The target is a Tyr recombinase domain-containing protein from the Terrabacteria group.

Target sequence, possibly a single domain: MPTEEELKRYYEVVWKAKNFQDMMIVKTLMYTGVRVSELISIKLVDIDFHYCQIRINKGKGSKDRIVPFPQTFKELLAMHADSMKKKQAAYLFESSWKK

Starting minibinder sequence: MKFSPEQLEVLRRAAAALRIFFRDNPELREAARRLYDALENGDLDGLDEADGRFRYRLRRAILD

Here is the predicted structure of the unmutated complex.
Amino acid sequence: MPTEEELKRYYEVVWKAKNFQDMMIVKTLMYTGVRVSELISIKLVDIDFHYCQIRINKGKGSKDRIVPFPQTFKELLAMHADSMKKKQAAYLFESSWKK
Amino acid sequence: MKFSPEQLEVLRRAAAALRIFFRDNPELREAARRLYDALENGDLDGLDEADGRFRYRLRRAILD
């Protein structure tokens, strides 16, 4: 595992060299432990900010699951989700994110 | 496993970001590379395996 200092450096590099969405992709994976394929399929309607949890749809089966995210991530995730809602996006992450 | 063209683009972008973010961690870097390569080759079975491998490696790294 990278050291705390290395993670901070990578975070700054990703933020400066990539857009905000790339940073949110990495943080969401780390905080939820979902598969990358699951992460890119997260819909805005499946995120519960009251209980801090996300419904993950199984691509290979019919059974969904609920994964929590920490309260300390709530504000940042909600800010990103709100920006996507303003774009009228259905998904938390999109291919076109020139913001 | 079925993805729209837009979802595949997001997935490719995510894999690229993971390669950069974890470049100093050989196991996570390699898992992210495999994920990226499977996407570039259209190898959906390889993608499923690489996706699970990355998740496994990341969860172990965080929980350890």

All structures and outcomes here come from computation, and none has been measured in an experiment.

Does R23K/D24Q render the starting binder less effective at binding the target?

Prediction: Yes, far less effective. Both positions lie in the loop after the binder's first helix. Neither arginine nor lysine at 23 holds a steady contact, while D24 rests against target Y10 and Q24 does not. That loss seems small for such a drop, so the contacts explain little. The starting sequence remains the working design.

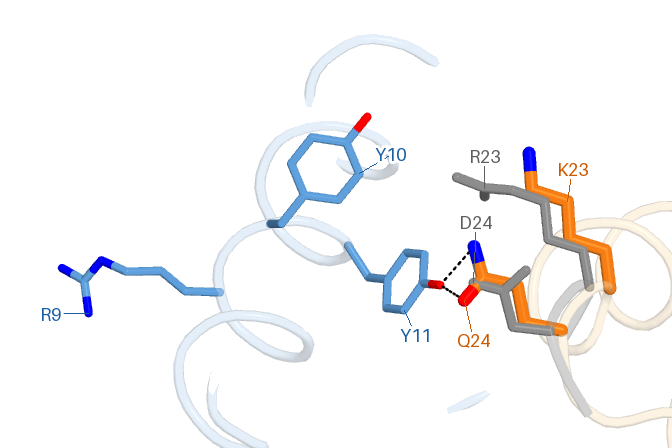
R23K/D24Q near target R9, Y10 and Y11, with old side chains in gray, new ones in orange and target residues in blue. These views use one predicted model apiece and draw its polar contacts as dashes; the description keeps to bonds found in a majority of the models.

Can you tell whether F21L/D51I improves the binder's affinity for the target?

Prediction: No, affinity drops sharply, and the variant cannot be placed reliably on the target. In the working design, F21 on the first helix lies against target L7, Y10, V14 and V26. D51, on the third helix, hydrogen-bonds to the backbone of target V36 and S37 and to the S37 side chain. Leucine offers less surface than phenylalanine, and isoleucine's side chain cannot hydrogen-bond, so either substitution could be responsible.

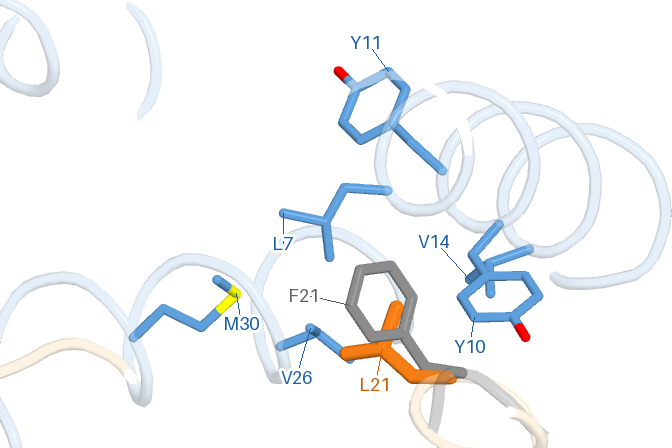
F21L, laid onto the earlier design's pose, with target L7, Y10, V14 and V26.

What does N25V/G52I do to complex formation with the target?

Prediction: Complex formation is strongly disfavoured. Binder loop residue 25 goes from no steady contact to grazing target P2, and I52, on the third helix, presses against target R35, which glycine only brushes. Added contact does not account for the decline. The branched side chains may suit the binder's own backbone poorly.

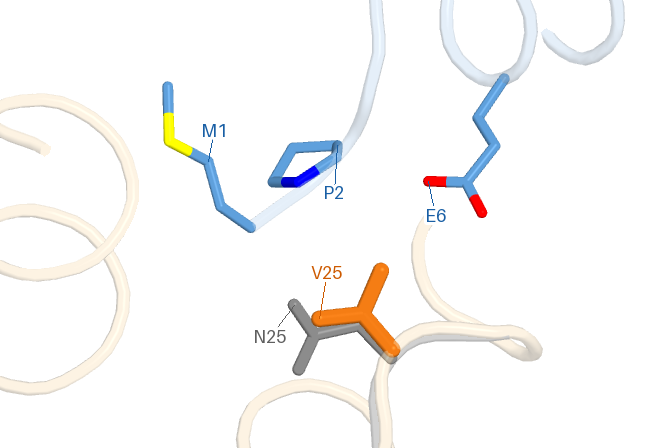
N25V beside target M1, P2 and E6.

Will the target be bound less tightly after L47F/R55Q?

Prediction: No, more tightly. Both substitutions are on the third helix. F47 reaches target S37, whereas leucine has no steady partner. Q55 retains the arginine's hydrogen bond to the target G33 backbone and its fit against V34 and R35. It also hydrogen-bonds to R35 and removes a positive charge from beside target R65. Binder R59 now meets G33 too. Less repulsion and extra packing could both help, and the pair enters the working design.

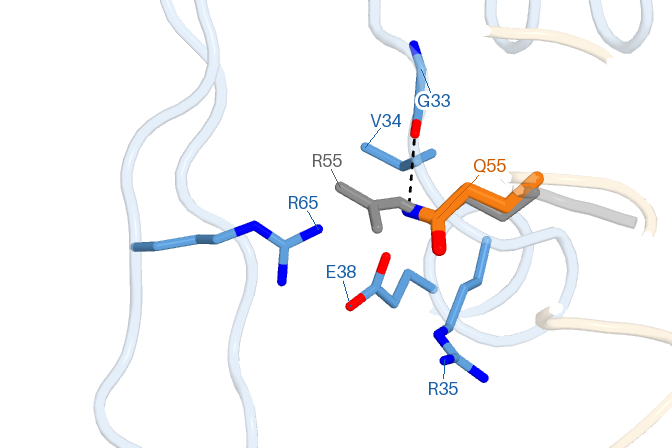
R55Q with target G33, V34, R35 and R65.

Does L11Q/Q55N leave binding unchanged?

Prediction: No, binding goes down steeply, and no dependable bound arrangement emerges. L11, on the binder's first helix, sits against target V36 and I40, a greasy surface that probably suits a polar amide badly. Asparagine at 55 is a carbon shorter than glutamine and may fall short of target G33 and R35. The two effects cannot be separated.

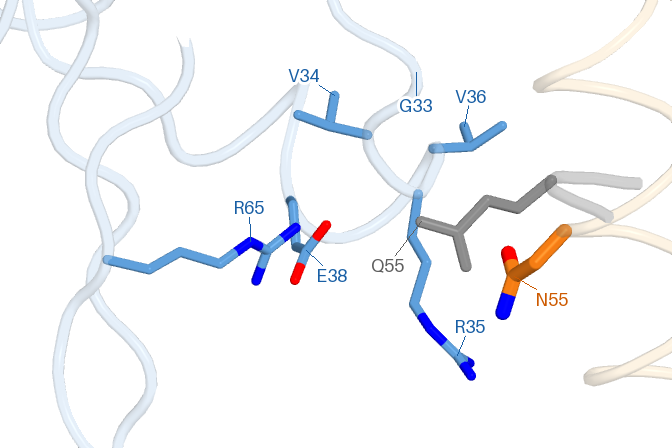
Q55N, laid onto the earlier design's pose, near target G33, V34 and R35.

Does V10L/F54L make the binder less effective against the target?

Prediction: No, it is about equally effective. On the first helix, L10 keeps valine's contacts with target I40, E94 and S95 and adds F93. On the third, residue 54 only skims target V36 in either form. Elsewhere, binder L18 gains target V26 while L58 loses M30, among other shifts. Position 10 appears to have room for a larger hydrophobic side chain, but the pair is not kept.

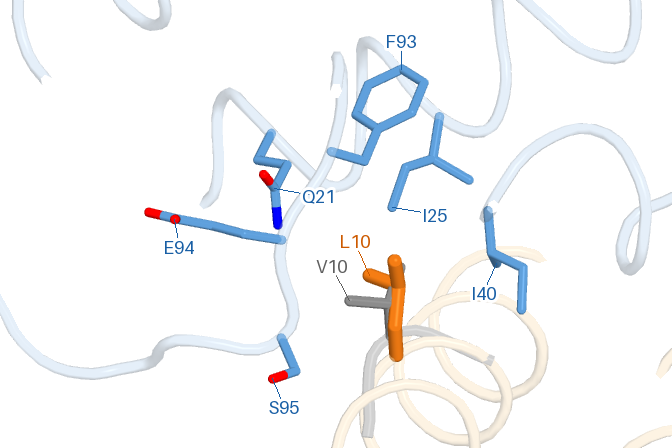
V10L with target I40, F93, E94 and S95.

Would V10A/R59K improve affinity for the target?

Prediction: No, affinity drops. A10 still touches target I40 but no longer reaches E94 or S95. K59, on the third helix, stays against target G33 without the arginine's hydrogen bond to its backbone. Binder E9 also loses target W97. Alanine plausibly underfills the space at position 10, though this step does not isolate it.

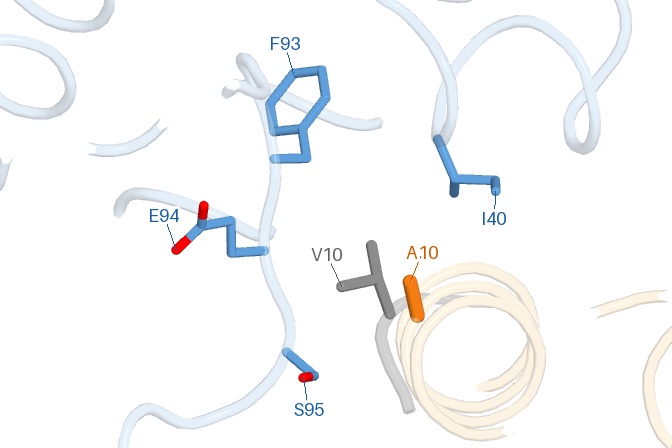
V10A with target I40, F93, E94 and S95.

How does F22M/L58V affect complex formation?

Prediction: Complex formation is heavily disfavoured. F22, late in the binder's first helix, covers target V26 and M30, whereas methionine meets only M30. On the third helix, V58 keeps leucine's partners, target L29 and M30, but is shorter and less suited to a helix. This hydrophobic patch may be less well filled, despite new contacts from binder L18 and F21.

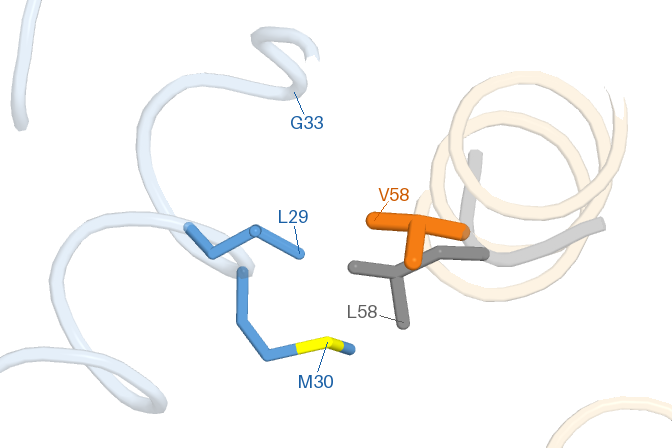
L58V with target L29, M30 and G33.

Is the target held less tightly after D51E/R59A?

Prediction: Yes, much less tightly. E51 preserves the hydrogen bonds to target V36 and S37 and adds a salt bridge with R35, while A59 loses touch with target G33. Nearby, binder F47 comes away from target S37 and Q55 from V34. One reading is that the longer glutamate keeps its bonds only by displacing the third helix.

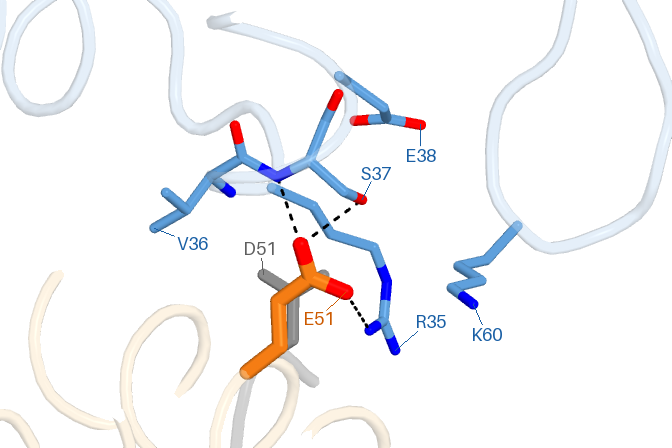
D51E with target R35, V36 and S37.

Does binding stay the same with L11A/R13E?

Prediction: No, binding goes up. On the first helix, A11 keeps target I40 and gives up V36. E13 trades the arginine's salt bridge with target D22 for hydrogen bonds to the backbone and side chain of S96, despite now having a like charge near D22. Binder E6 gains a hydrogen bond to the target S95 backbone, and Q7 one to S41. The helix may settle into a better position, although neither substitution can be credited alone. Both join the working design.

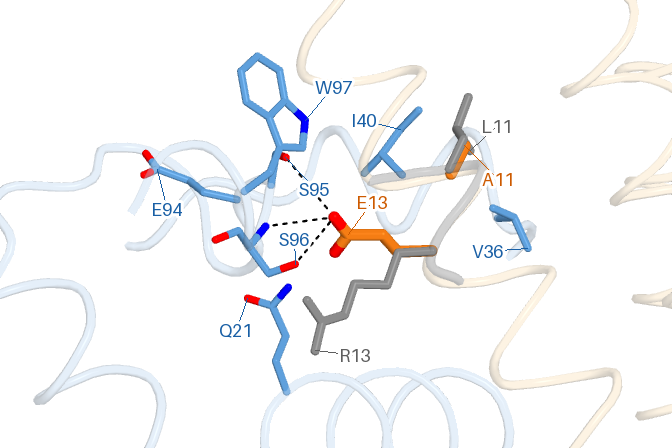
L11A/R13E with target V36, I40, S95 and S96.

Does F21M/Q55Y render the binder less effective?

Prediction: Yes, far less effective, with no trustworthy model of the complex. F21 lies against target V26 and M30 in the working design, and flexible methionine may replace its flat ring poorly. Tyrosine at 55 is much bulkier than glutamine and is unlikely to reproduce its hydrogen bonds to target G33 and R35.

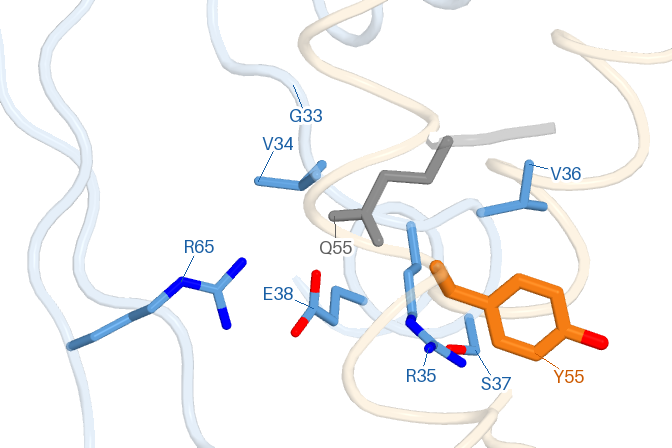
Q55Y, laid onto the earlier design's pose, near target G33, V34 and R35.

Can you say whether D51W/G52W raises affinity for the target?

Prediction: No, affinity falls a long way, and the binder's placement becomes uncertain. D51 sits where the target helix carrying V36 and S37 begins, and exposed backbone amides at such sites welcome a small acidic group. Tryptophan cannot play that part. A second large ring, replacing G52 beside target R35, probably adds crowding.

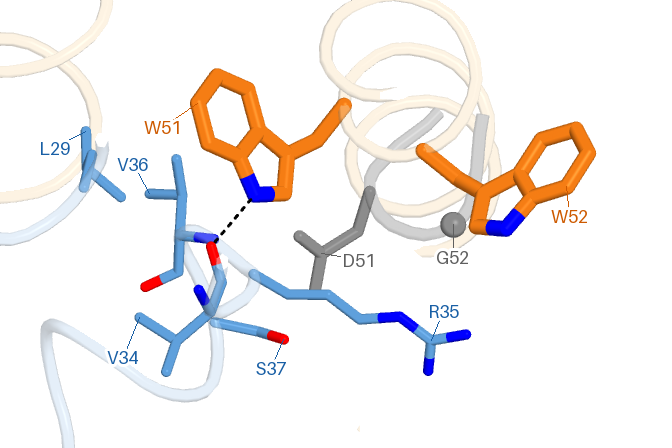
D51W/G52W, laid onto the earlier design's pose, near target R35, V36 and S37.

What is the outcome of E9D/L35M for complex formation?

Prediction: Complex formation is essentially unaffected. E9, on the first helix, leans on target S95 and W97, which the shorter aspartate only grazes. M35, on the second helix, meets target V36 just as leucine does. With small gains and a loss elsewhere, these conservative changes seem to be tolerated, and the working design stays as it is.

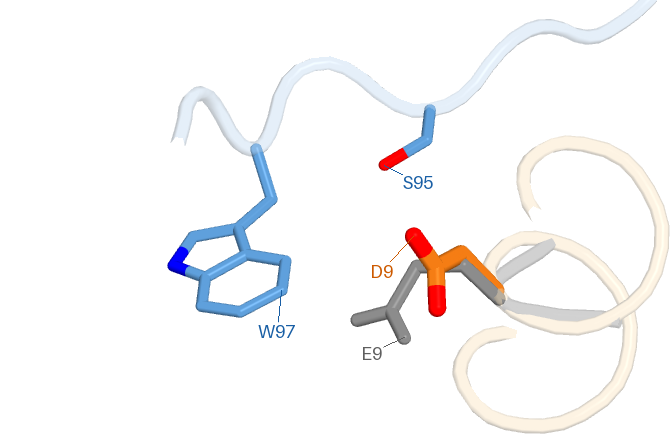
E9D with target S95 and W97.

Will the target be bound more loosely after F3Y/I62L?

Prediction: No, about equally tightly. In the binder's opening loop, Y3 lies against target S37 and I40 as phenylalanine does. At the end of the third helix, L62 takes over isoleucine's contact with target M30. Each position keeps its chemical character and its partners, which probably explains the steady result. Neither substitution is retained.

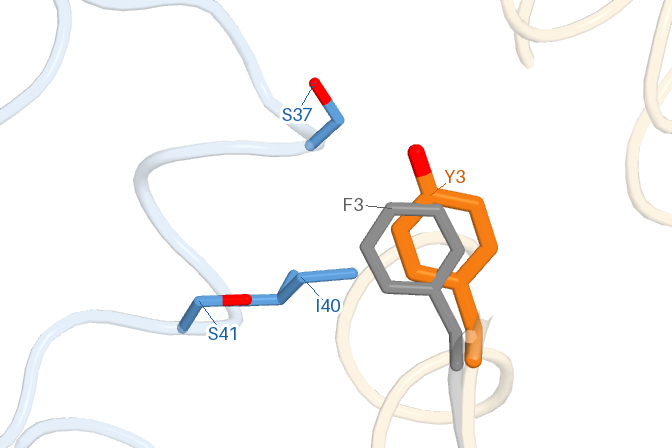
F3Y with target S37, I40 and S41.

Is binding unchanged by L35N/L58A?

Prediction: No, binding goes down greatly, and the binder finds no convincing position. In the working design, L35 covers target V36, and L58 covers L29 and M30. Asparagine is polar and alanine is small, so both remove hydrophobic surface. They may also weaken the packing between the binder's own helices.

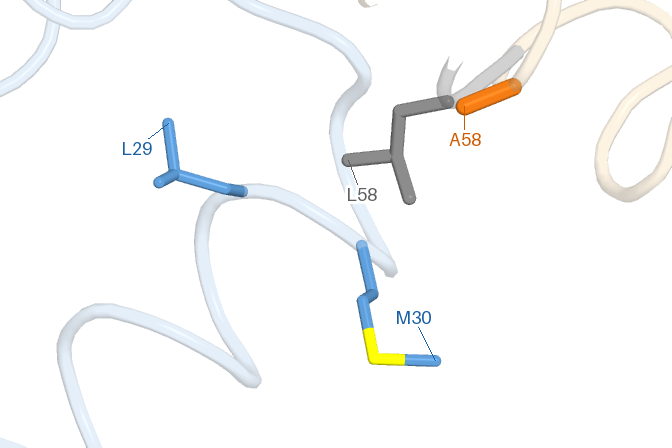
L58A, laid onto the earlier design's pose, with target L29 and M30.

Does E13A/R59A leave the binder less effective at engaging the target?

Prediction: No, it is about equally effective, and the pair is not adopted. A13 loses the hydrogen bonds to target S96 but also removes the like charge near D22. A59 likewise loses target G33 while removing a positive charge near R65. These trades may cancel. The result suggests that the S96 bonds are dispensable, and that D51E was the likelier cause of the drop with D51E/R59A, although that pair was tested on an earlier design.

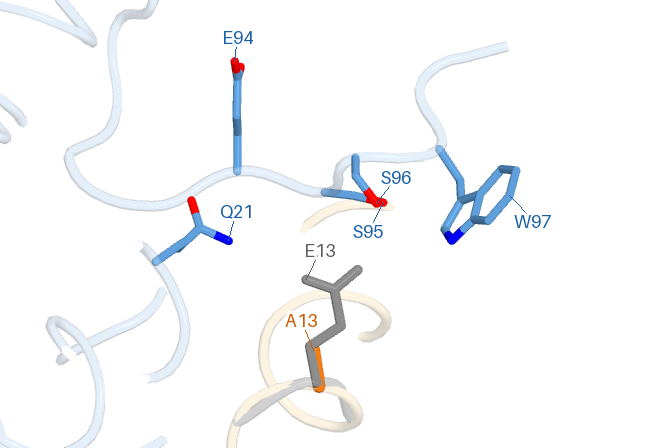
E13A near target E94, S95, S96 and W97.

Could A17L/F22L improve the binder's affinity?

Prediction: No, affinity drops markedly. On the first helix, L17 adds target I25 to alanine's contact with D22, but binder A14 loses I25. L22 no longer holds target M30, and binder Q55 loses its hydrogen bond to R35. Extra bulk at 17 may push the helix away. Alternatively, the ring at 22 may matter, which would also fit F22M/L58V.

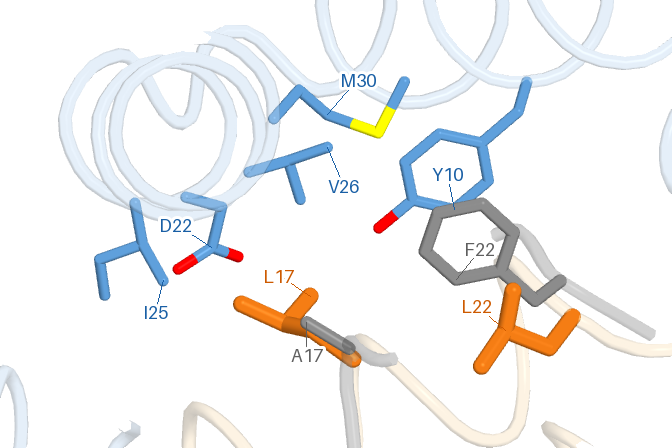
A17L/F22L with target D22, I25, V26 and M30.

What follows for complex formation from A14S/L18K?

Prediction: Complex formation is strongly disfavoured, and no reliable binding geometry is found. A14 and L18 occupy successive turns of the binder's first helix, facing target I25 and L29 respectively. A hydroxyl and a positive charge would both be costly to bury against these hydrocarbon side chains, with lysine probably the more disruptive.

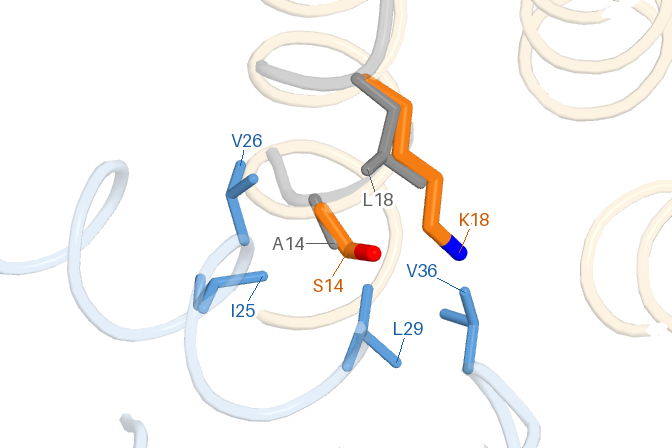
A14S/L18K, laid onto the earlier design's pose, with target I25, V26, L29 and V36.

The best design overall carries L11A/R13E/L47F/R55Q. It is predicted to bind far better than the starting design, with a confidently modelled interface.

Final sequence: MKFSPEQLEVAREAAAALRIFFRDNPELREAARRLYDALENGDLDGFDEADGRFQYRLRRAILD

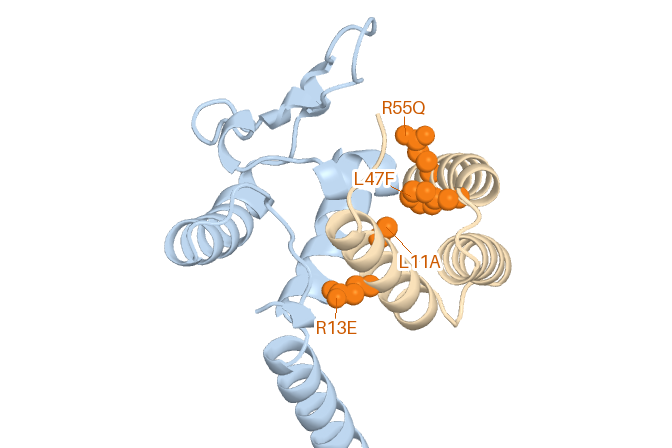
The final complex, with the target in pale blue, the binder in pale orange and side chains that differ from the start as orange spheres.

Because every step changes a pair of residues, preferences at single positions are inferences. The predictions favour hydrophobic cover for target I25, V26, L29 and M30, supplied by binder A14, L18, F21, F22, L58 and I62. Around target V36 and I40, they favour an aromatic residue at binder position 3, valine or leucine at 10, alanine at 11, leucine or methionine at 35 and phenylalanine at 47.

The target stretch from G33 to S37 appears to want precisely sized polar partners: aspartate at binder position 51 for the V36 and S37 backbone, and neutral glutamine at 55 for G33 and R35, with D48 forming a salt bridge to R35. Binder positions 9, 13, 54, 59 and 62 look more forgiving.

The predictions argue against putting polar or charged groups on the hydrophobic face, replacing the rings at 21 and 22, shortening L58, adding bulk at 17 or 52, or altering D51. They also favour keeping the binder loop from R23 to N25 as it is, even though it makes little contact with the target.